# Nanobody design against a Novosphingobium C-deglycosylation enzyme beta subunit

The target was the beta subunit of a C-deglycosylation enzyme from an unclassified Novosphingobium, or possibly one domain of it.

Target sequence: MLPVERVIAENGLHICADGVRIDVRLPWYRSLPLSTIEIEALSIGGTPIDLTSVRFELEGKRWDFHQLAEQTDAFWFVLDQAQLLVPGQTLEPGSEHEVAVTIALYPPYIPGMRRSNSQKLTLKALEGKVQ

Starting nanobody (VHH) sequence: QVQLVESGGGSVQPGESLRLSCQASGRSVSVMSMAWYRQAPGKQRELVARIFASGRTRYGDSAWGRFTISRDNTRNTVYLQMTSLNVEDTAVYYCNGRYHDFSDEIKEKEYWGRGTQVTVSS

Co-folded model of the target and the binder:
């Protein structure tokens, strides 16, 4: 599977005290500033998630999606996973869910460029990894 | 099937304001990436503004600081508030919508309205 096809991390669906966390990869060949990243769609079990409530986490720092536009000096490195934090979501431990994510990229070195990368995986909801 | 219908275009003098509307049907604007593009005669179509499903906005260079994109989910409508218009803003303005259909191998679908004319002349 090509790097641009790998959006969702294996075993990347976690139940937390405050909701659900989804581990995601940068689906690109080069590290990018967060201002060039857009999470365009998210669904769990076929149900679209309201993205206005979702937060982006990278290396322990969190942003609402609208705040990413201002992060021109913070980079998502290709080997690092980020987390999508879905508040108020509840899932049964051990249950399986179809998770779908679309990440659009606007690499700054090619004006007007947009690349959209999507993945859909069935993941087991894992509990206990809140750190 | 998504349909997009623009309205609010017209003729104005430099310095005046206009608000364009794009009414969507077939899918909620809240789950789509919605945008305004424009095309002046002899020029390529260019992005004016985009509002993503997340609520994040992005603006083209020509619109920055003067135009505001917004949406009203209750009316299923996206707006472009244009202020400080000048003659270079004369163009046909098009509504654009994109969404992701995870039930299909084609992951993204795109729709265009017919456009609405904006003319700025002294």
């Amino acid at each position: 599977m090509l790097p641009v096809e790998r959006v969702i991390a294996e075993n990347g669906l976690h139940i937390c005290a405050d909701g659900v966390r989804i581990d995601v990869r940068l689906p690109w060949y080069r590290s990018l500033p967060l201002s060039t990243i857009e999470i365009e769609a998210l669904s769990i079990g076929g149900t679209p998630i309201d993205l206005t409530s979702v937060r982006f986490e990278l290396e322990g720092k969190r942003w609402d999606f609208h705040q990413l536009a201002e992060q021109t000096d913070a980079f998502w490195f290709v080997l690092d996973q980020a987390q999508l934090l879905v508040p108020g979501q509840t899932l049964e431990p051990g249950s399986e869910h179809e998770v779908a994510v679309t990440i659009a990229l606007y690499p700054p070195y090619i004006p007007g460029m947009r690349r959209s990368n999507s993945q859909k995986l069935t993941l087991k909801a894992l509990e206990g990894k809140v750190q | 099937q998504v349909q997009l219908v623009e309205s609010g275009g017209g003729s104005v003098q430099p310095g005046e304001s206009l608000r364009l509307s794009c009414q969507a049907s077939g899918r909620s604007v809240s789950v789509m990436s919605m945008a305004w593009y424009r095309q002046a005669p002899g020029k390529q179509r260019e992005l004016v503004a985009r509002i993503f499903a997340s609520g994040r906005t992005r603006y083209g260079d020509s619109a920055w600081g003067r135009f505001t994109i917004s949406r009203d989910n209750t009316r299923n409508t996206v707006y472009l508030q244009m202020t400080s218009l000048n003659v270079e803003d004369t163009a046909v303005y098009y509504c654009n919508g994109r969404y992701h259909d995870f039930s299909d191998e084609i992951k993204e679908k795109e729709y265009w309205g017919r456009g609405t004319q904006v003319t700025v002349s002294s």

The site on the target spanned strand residues, including E38, E40, A41, A100 and K120, helical residues such as F65 and A69, and loop residues such as P48, I49, Y106 and R114. Numbering runs sequentially along each chain, without an antibody scheme. All structures and binding effects here were predicted by a model, and none was measured.

## 1. S54T

The binder replacement S54T, in CDR2, was disfavored by the calculation. Threonine added a methyl group beside the hydroxyl, but neither this variant nor the starting nanobody could be placed reliably on the target, so no contact explained the result. The starting sequence remained the working design.

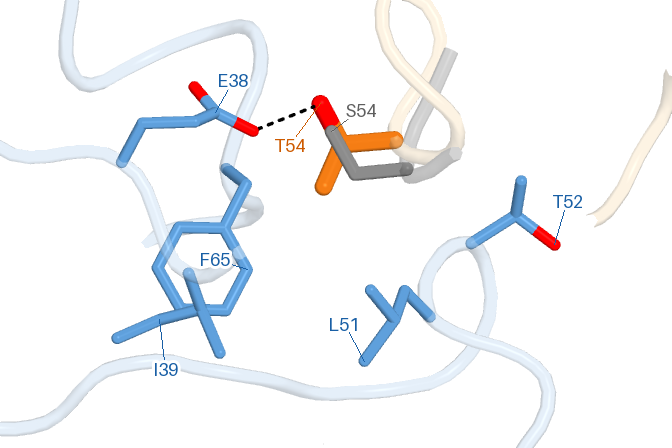
S54T near target E38, L51 and F65, with the old side chain in gray, the new one in orange and target residues in blue. These views use one predicted model apiece and draw its polar contacts as dashes; the text follows the consensus of the predictions, so the two can differ.

## 2. R98Q

R98Q in CDR3 made the nanobody less likely to bind, by the model. A long, positive side chain became a shorter, neutral one. The binding geometry was uncertain both before and after, leaving no contacts to compare, and R98 was kept.

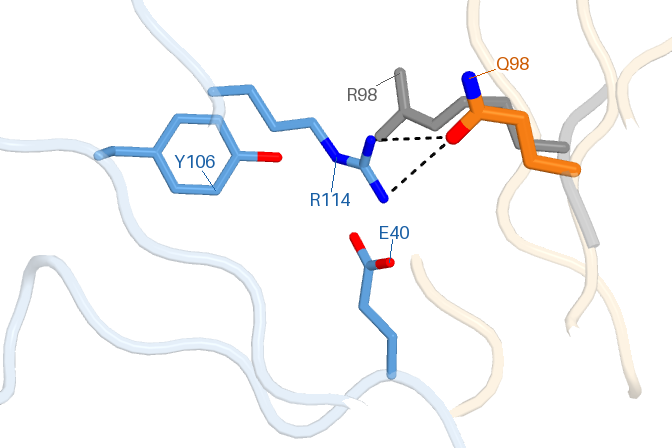
R98Q with target E40, Y106 and R114.

## 3. E105G

The calculation favored E105G, also in CDR3, and this variant became the working design. The nanobody now had a well-defined position, in which G105 only grazed target K120. So light a contact hardly explained the gain. Removing a negative charge or freeing the backbone may have helped the loop settle.

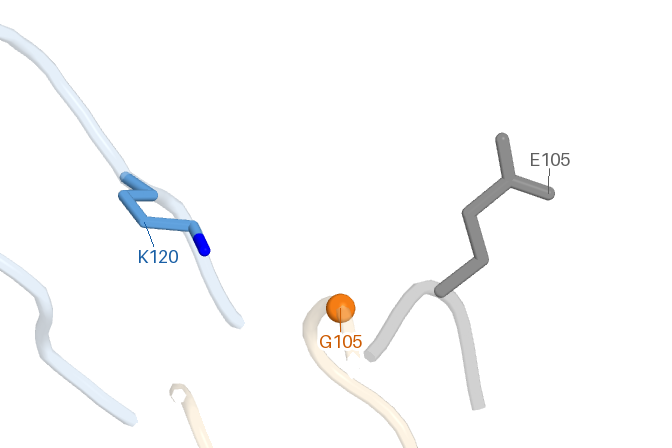
E105G beside target K120, with the old binder laid onto the new pose.

## 4. R98M

With R98M, the binder was far less likely to bind, by the model. R98 had formed a salt bridge with target E40 and rested against target R114 despite their like charges. The methionine variant had no dependable placement and was dropped. Methionine kept much of the length without the charge, so this result and R98Q together suggested that the positive group mattered.

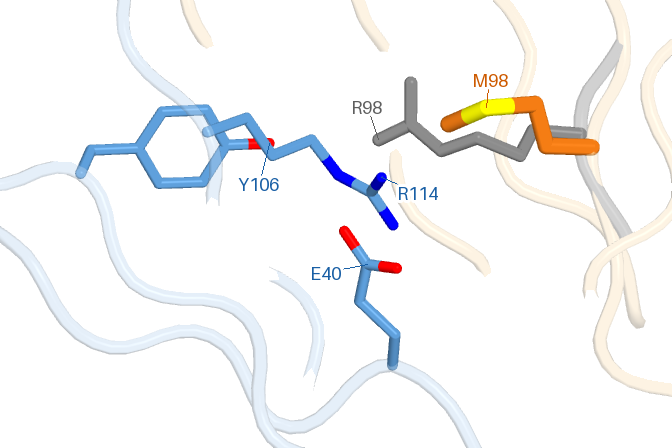
R98M with target E40, Y106 and R114.

## 5. F52L+S54D

The CDR2 pair F52L+S54D was strongly disfavored by the calculation. Binder F52 had lain against target E38, E40 and Y106, while S54 had hydrogen-bonded to target E38 and contacted F65. The variant could not be positioned with confidence. An aspartate beside E38 could plausibly have caused repulsion, although this variant alone did not separate the replacements. Neither was kept.

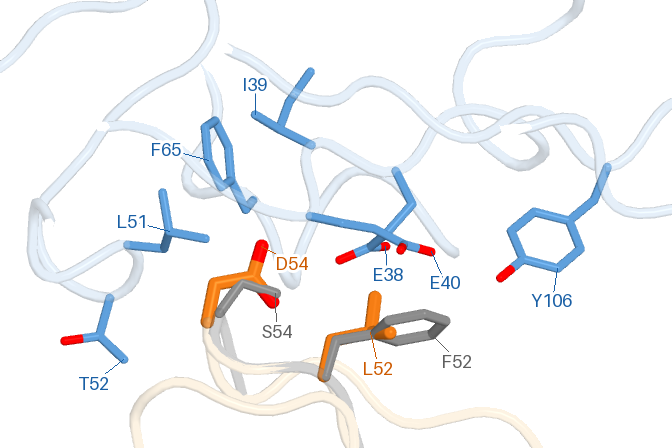
F52L+S54D laid onto the earlier design's pose, near target E38, E40, F65 and Y106.

## 6. R58K

R58K in CDR2 left the nanobody much less likely to bind, by the model. R58 had hydrogen-bonded to the backbone of target S35 and leaned on Y106, whereas lysine gave no reliable complex. Because the charge was preserved, arginine's reach and flat, hydrogen-bonding guanidinium group were probably what suited this spot. R58 stayed.

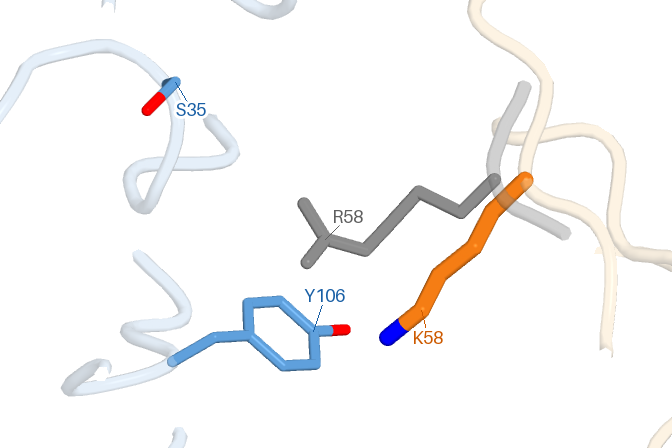
R58K with target S35 and Y106.

## 7. S54F+F102R

S54F+F102R, spanning CDR2 and CDR3, was heavily disfavored by the calculation and was discarded. Binder S54 had engaged target E38 and F65. F102 had covered target A41, A100 and V101 and made a backbone hydrogen bond to K120. The variant's placement was uncertain. Either a bulky ring in place of the hydroxyl or a charge on the nonpolar patch could have been responsible.

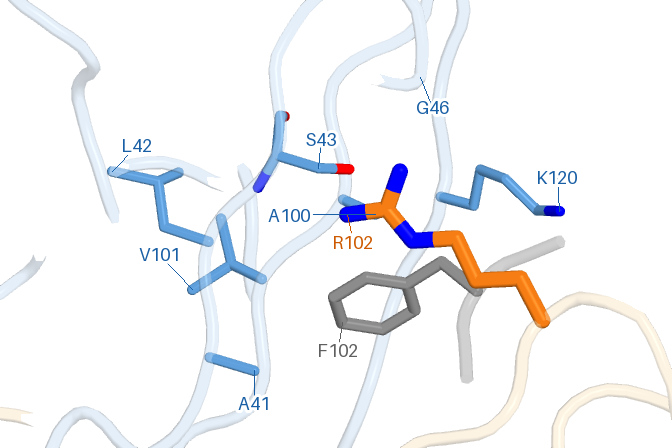
F102R near target A41, A100, V101 and K120, with the variant laid onto the earlier design's pose.

## 8. F102M

By the model, F102M alone made binding far less likely. With the ring gone from target A41, A100 and V101, the nanobody again lacked a settled position. Methionine is also nonpolar, so the patch appeared to prefer a broad, rigid ring to a flexible chain. The working design retained F102.

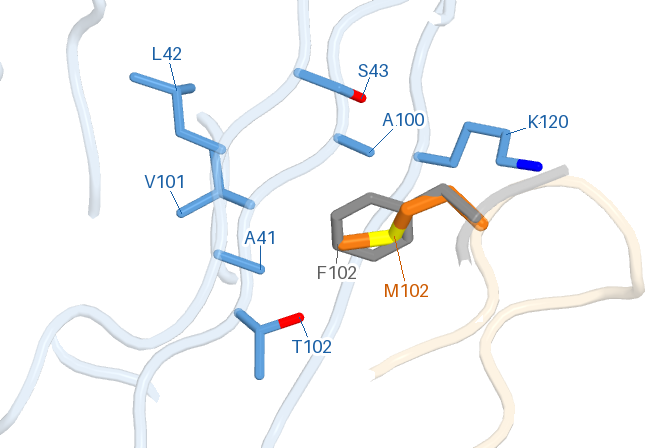
F102M with target A41, A100, V101 and K120.

## 9. V31F

V31F in CDR1 was favored by the calculation and carried forward. Valine had made no lasting contact, whereas phenylalanine reached target P48, I49 and D50. Binder I106 also gained a contact with target Q119. The larger side chain probably helped by covering proline and isoleucine surface beyond valine's reach.

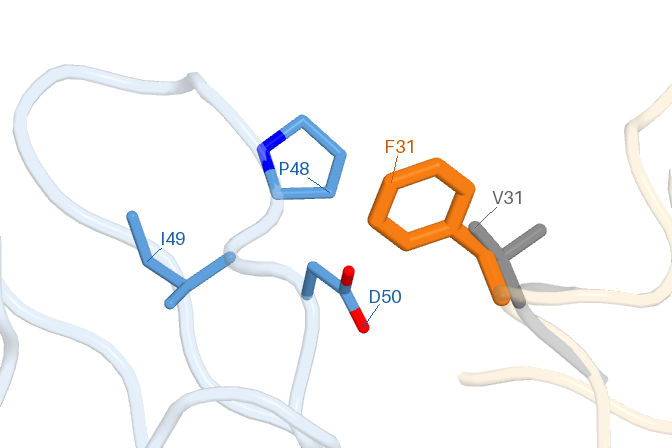
V31F with target P48, I49 and D50.

## 10. K109I

The CDR3 replacement K109I made the nanobody more likely to bind, by the model, and joined the working design. Neither lysine nor isoleucine touched the target consistently, so contacts did not explain the gain. An effect of the beta-branched side chain on the shape of CDR3 was one possibility.

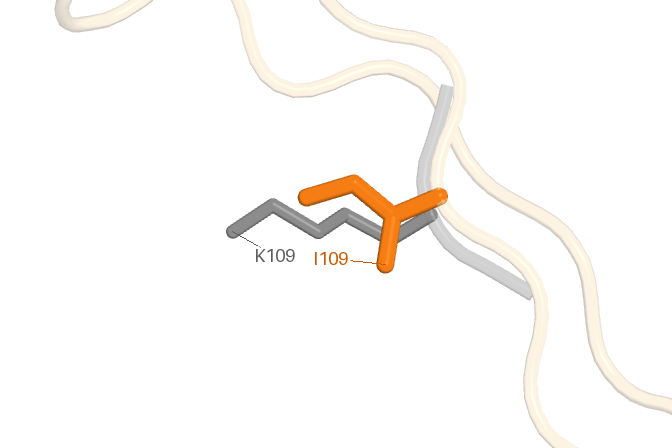
K109I, with no target residue close enough to be drawn.

## 11. F52D+G105Y

The calculation disfavored F52D+G105Y, and the pair was set aside. Binder F52 had rested on target E38 and E40, while aspartate put a negative charge close to E38. G105, which by now made a backbone hydrogen bond to target K120, gave way to a tyrosine that only brushed it.

Elsewhere, binder S54 lost its hydrogen bond to E38. Binder A53 gained contact with target L51, H100 a hydrogen bond to E40, and D104 a backbone hydrogen bond to K120. Charge repulsion, an altered CDR3 or both may have outweighed these additions.

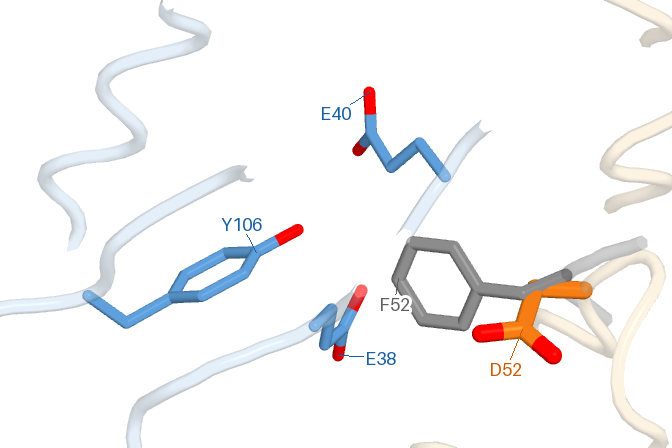
F52D with target E38, E40 and Y106.

## 12. F52Y+I106K

A variant carrying F52Y+I106K was much less likely to bind, by the model, and was not kept. Tyrosine preserved the contacts with target E38 and E40 and added a hydrogen bond to target Y106. In CDR3, binder I106 had lain along target S118, Q119 and K120, but lysine found no stable partner, and G105 lost its backbone bond to K120. Loss of this CDR3 packing seemed the likelier cause, though neither replacement was tested alone.

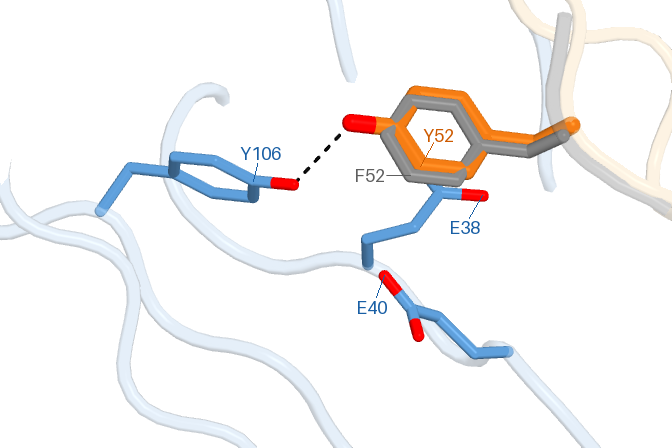
F52Y with target E38, E40 and Y106.

## 13. E110Y

E110Y in CDR3 was neither favored nor disfavored by the calculation. Glutamate had made no persistent contact, and tyrosine merely skimmed target R114. The position appeared peripheral to the interface, and E110 remained.

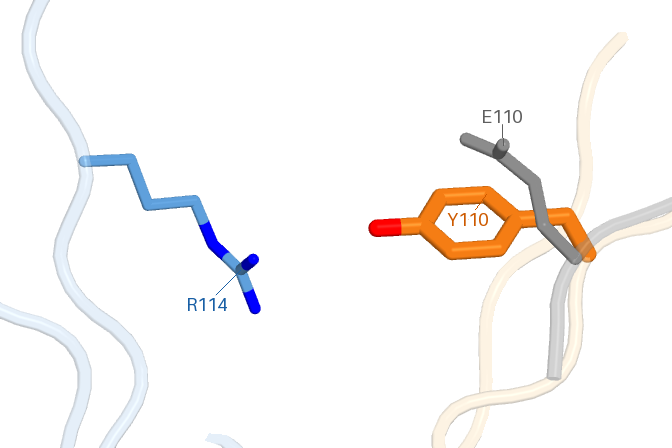
E110Y beside target R114.

## 14. F31V

The reversion F31V was strongly disfavored by the calculation. The ring's contacts with target P48, I49 and D50 disappeared, and valine made no steady ones in their place. This supported the inference that binder position 31 needed enough bulk to reach that loop, and F31 stayed.

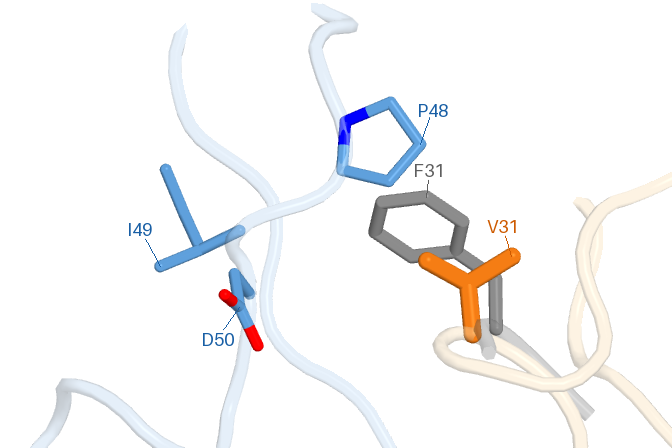
F31V with target P48, I49 and D50.

## 15. M32I

M32I in CDR1 made binding far less likely, by the model. Methionine had no regular contact with the target, while isoleucine pressed against target E40. The added contact did not by itself explain the loss. A branched side chain might have disturbed CDR1 or crowded a carboxylate that preferred polar partners. M32 was retained.

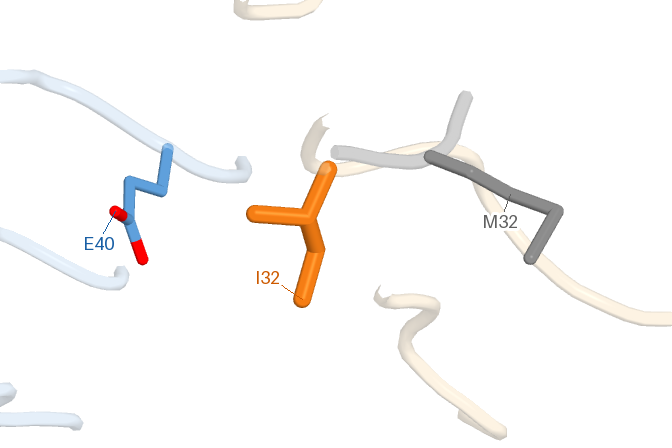
M32I beside target E40.

## 16. F52L

On its own, F52L left the nanobody about as likely to bind, by the model, and was not adopted. Leucine kept the contact with target E38 but not that with E40. Binder R58 gained a salt bridge to E38 and H100 a hydrogen bond to E40, while S54 lost its bond to E38. The ring thus seemed dispensable. This pointed to S54D as the costly half of variant 5, although the working design had changed since then.

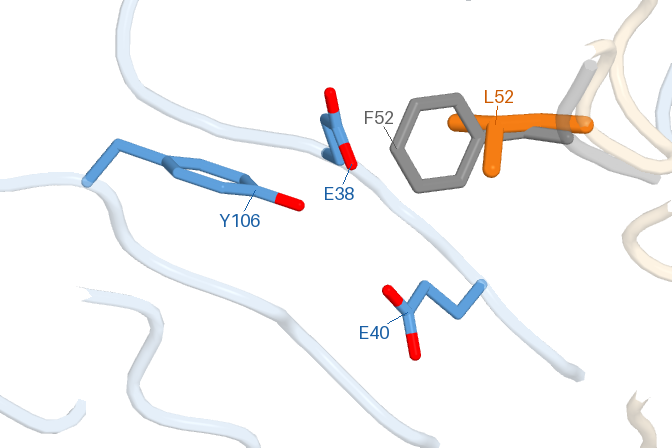
F52L with target E38, E40 and Y106.

## 17. G105Y

G105Y alone was disfavored by the calculation, so glycine stayed. The backbone hydrogen bond to target K120 shifted from binder G105 to D104, and tyrosine made no sustained contact. Glycine had now been preferred to both glutamate and tyrosine, suggesting a need for small size or backbone freedom. This replacement could also have accounted for the loss in variant 11.

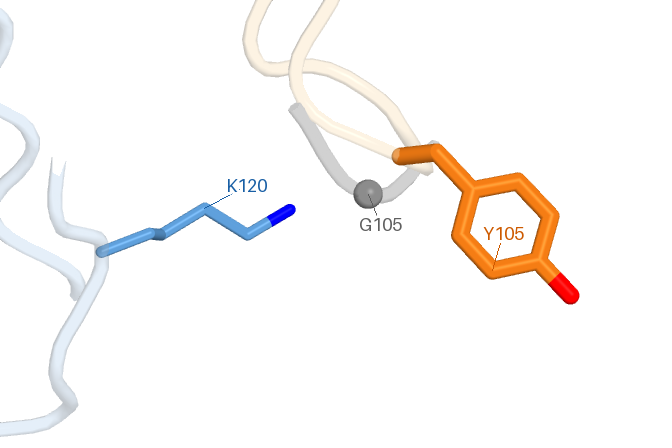
G105Y beside target K120.

## 18. F52S+D104G

F52S+D104G was favored by the calculation and became the working design. Serine traded the ring's packing on target E38 and E40 for a hydrogen bond to E38. In CDR3, D104 had only grazed target K120, whereas G104 took over the backbone hydrogen bond from G105.

Binder R58 gained a salt bridge to E38 and H100 a hydrogen bond to E40, while S54 lost its hydrogen bond and R56 its salt bridge to E38. A small hydroxyl may have suited the acidic surface, and a second glycine may have eased the CDR3 turn, but their contributions could not be separated.

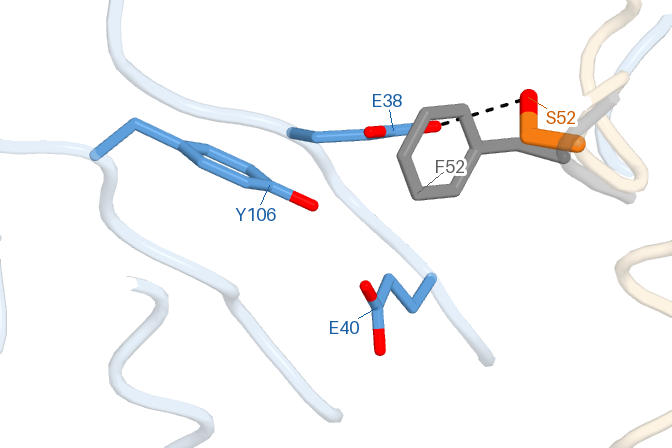
F52S with target E38, E40 and Y106.

## The final design and what the target wanted

Variant 18 was the best design, carrying V31F+F52S+D104G+E105G+K109I. It was far more likely to bind than the starting nanobody, by the model, and its interface was predicted with confidence.

Final sequence: QVQLVESGGGSVQPGESLRLSCQASGRSVSFMSMAWYRQAPGKQRELVARISASGRTRYGDSAWGRFTISRDNTRNTVYLQMTSLNVEDTAVYYCNGRYHDFSGGIKEIEYWGRGTQVTVSS

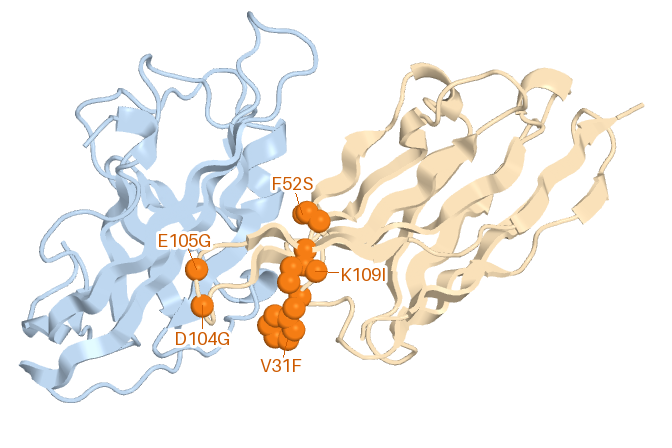
The whole final complex, with the target in pale blue, the binder in pale orange and side chains that differ from the start as orange spheres.

The predictions favored positive and hydrogen-bonding partners for the target's acidic pair: binder S52 and R58 at E38, and R98 and H100 at E40. Arginine was preferred to every alternative tried at 58 and 98, whereas position 52 was more tolerant. Nearby, binder S54 contacted target F65, and R56 hydrogen-bonded to the backbone of S35 and I37.

Around this polar center, the predictions favored nonpolar packing: an aromatic ring at binder 31 for target P48 to D50, another at 102 for A41 and A100, and probably isoleucine at 106 along S118 to K120. They also favored glycine at binder 105, and possibly 104, where the CDR3 backbone met K120. Binder I109 and M32 were preferred despite having no steady target contact.

Replacements to avoid, by the model, were those that removed either arginine at 58 or 98, took the ring from 31 or 102, enlarged 105 or put isoleucine at 32. Larger or acidic residues at 54 and lysine at 106 also looked unfavorable, though that evidence came mostly from paired replacements.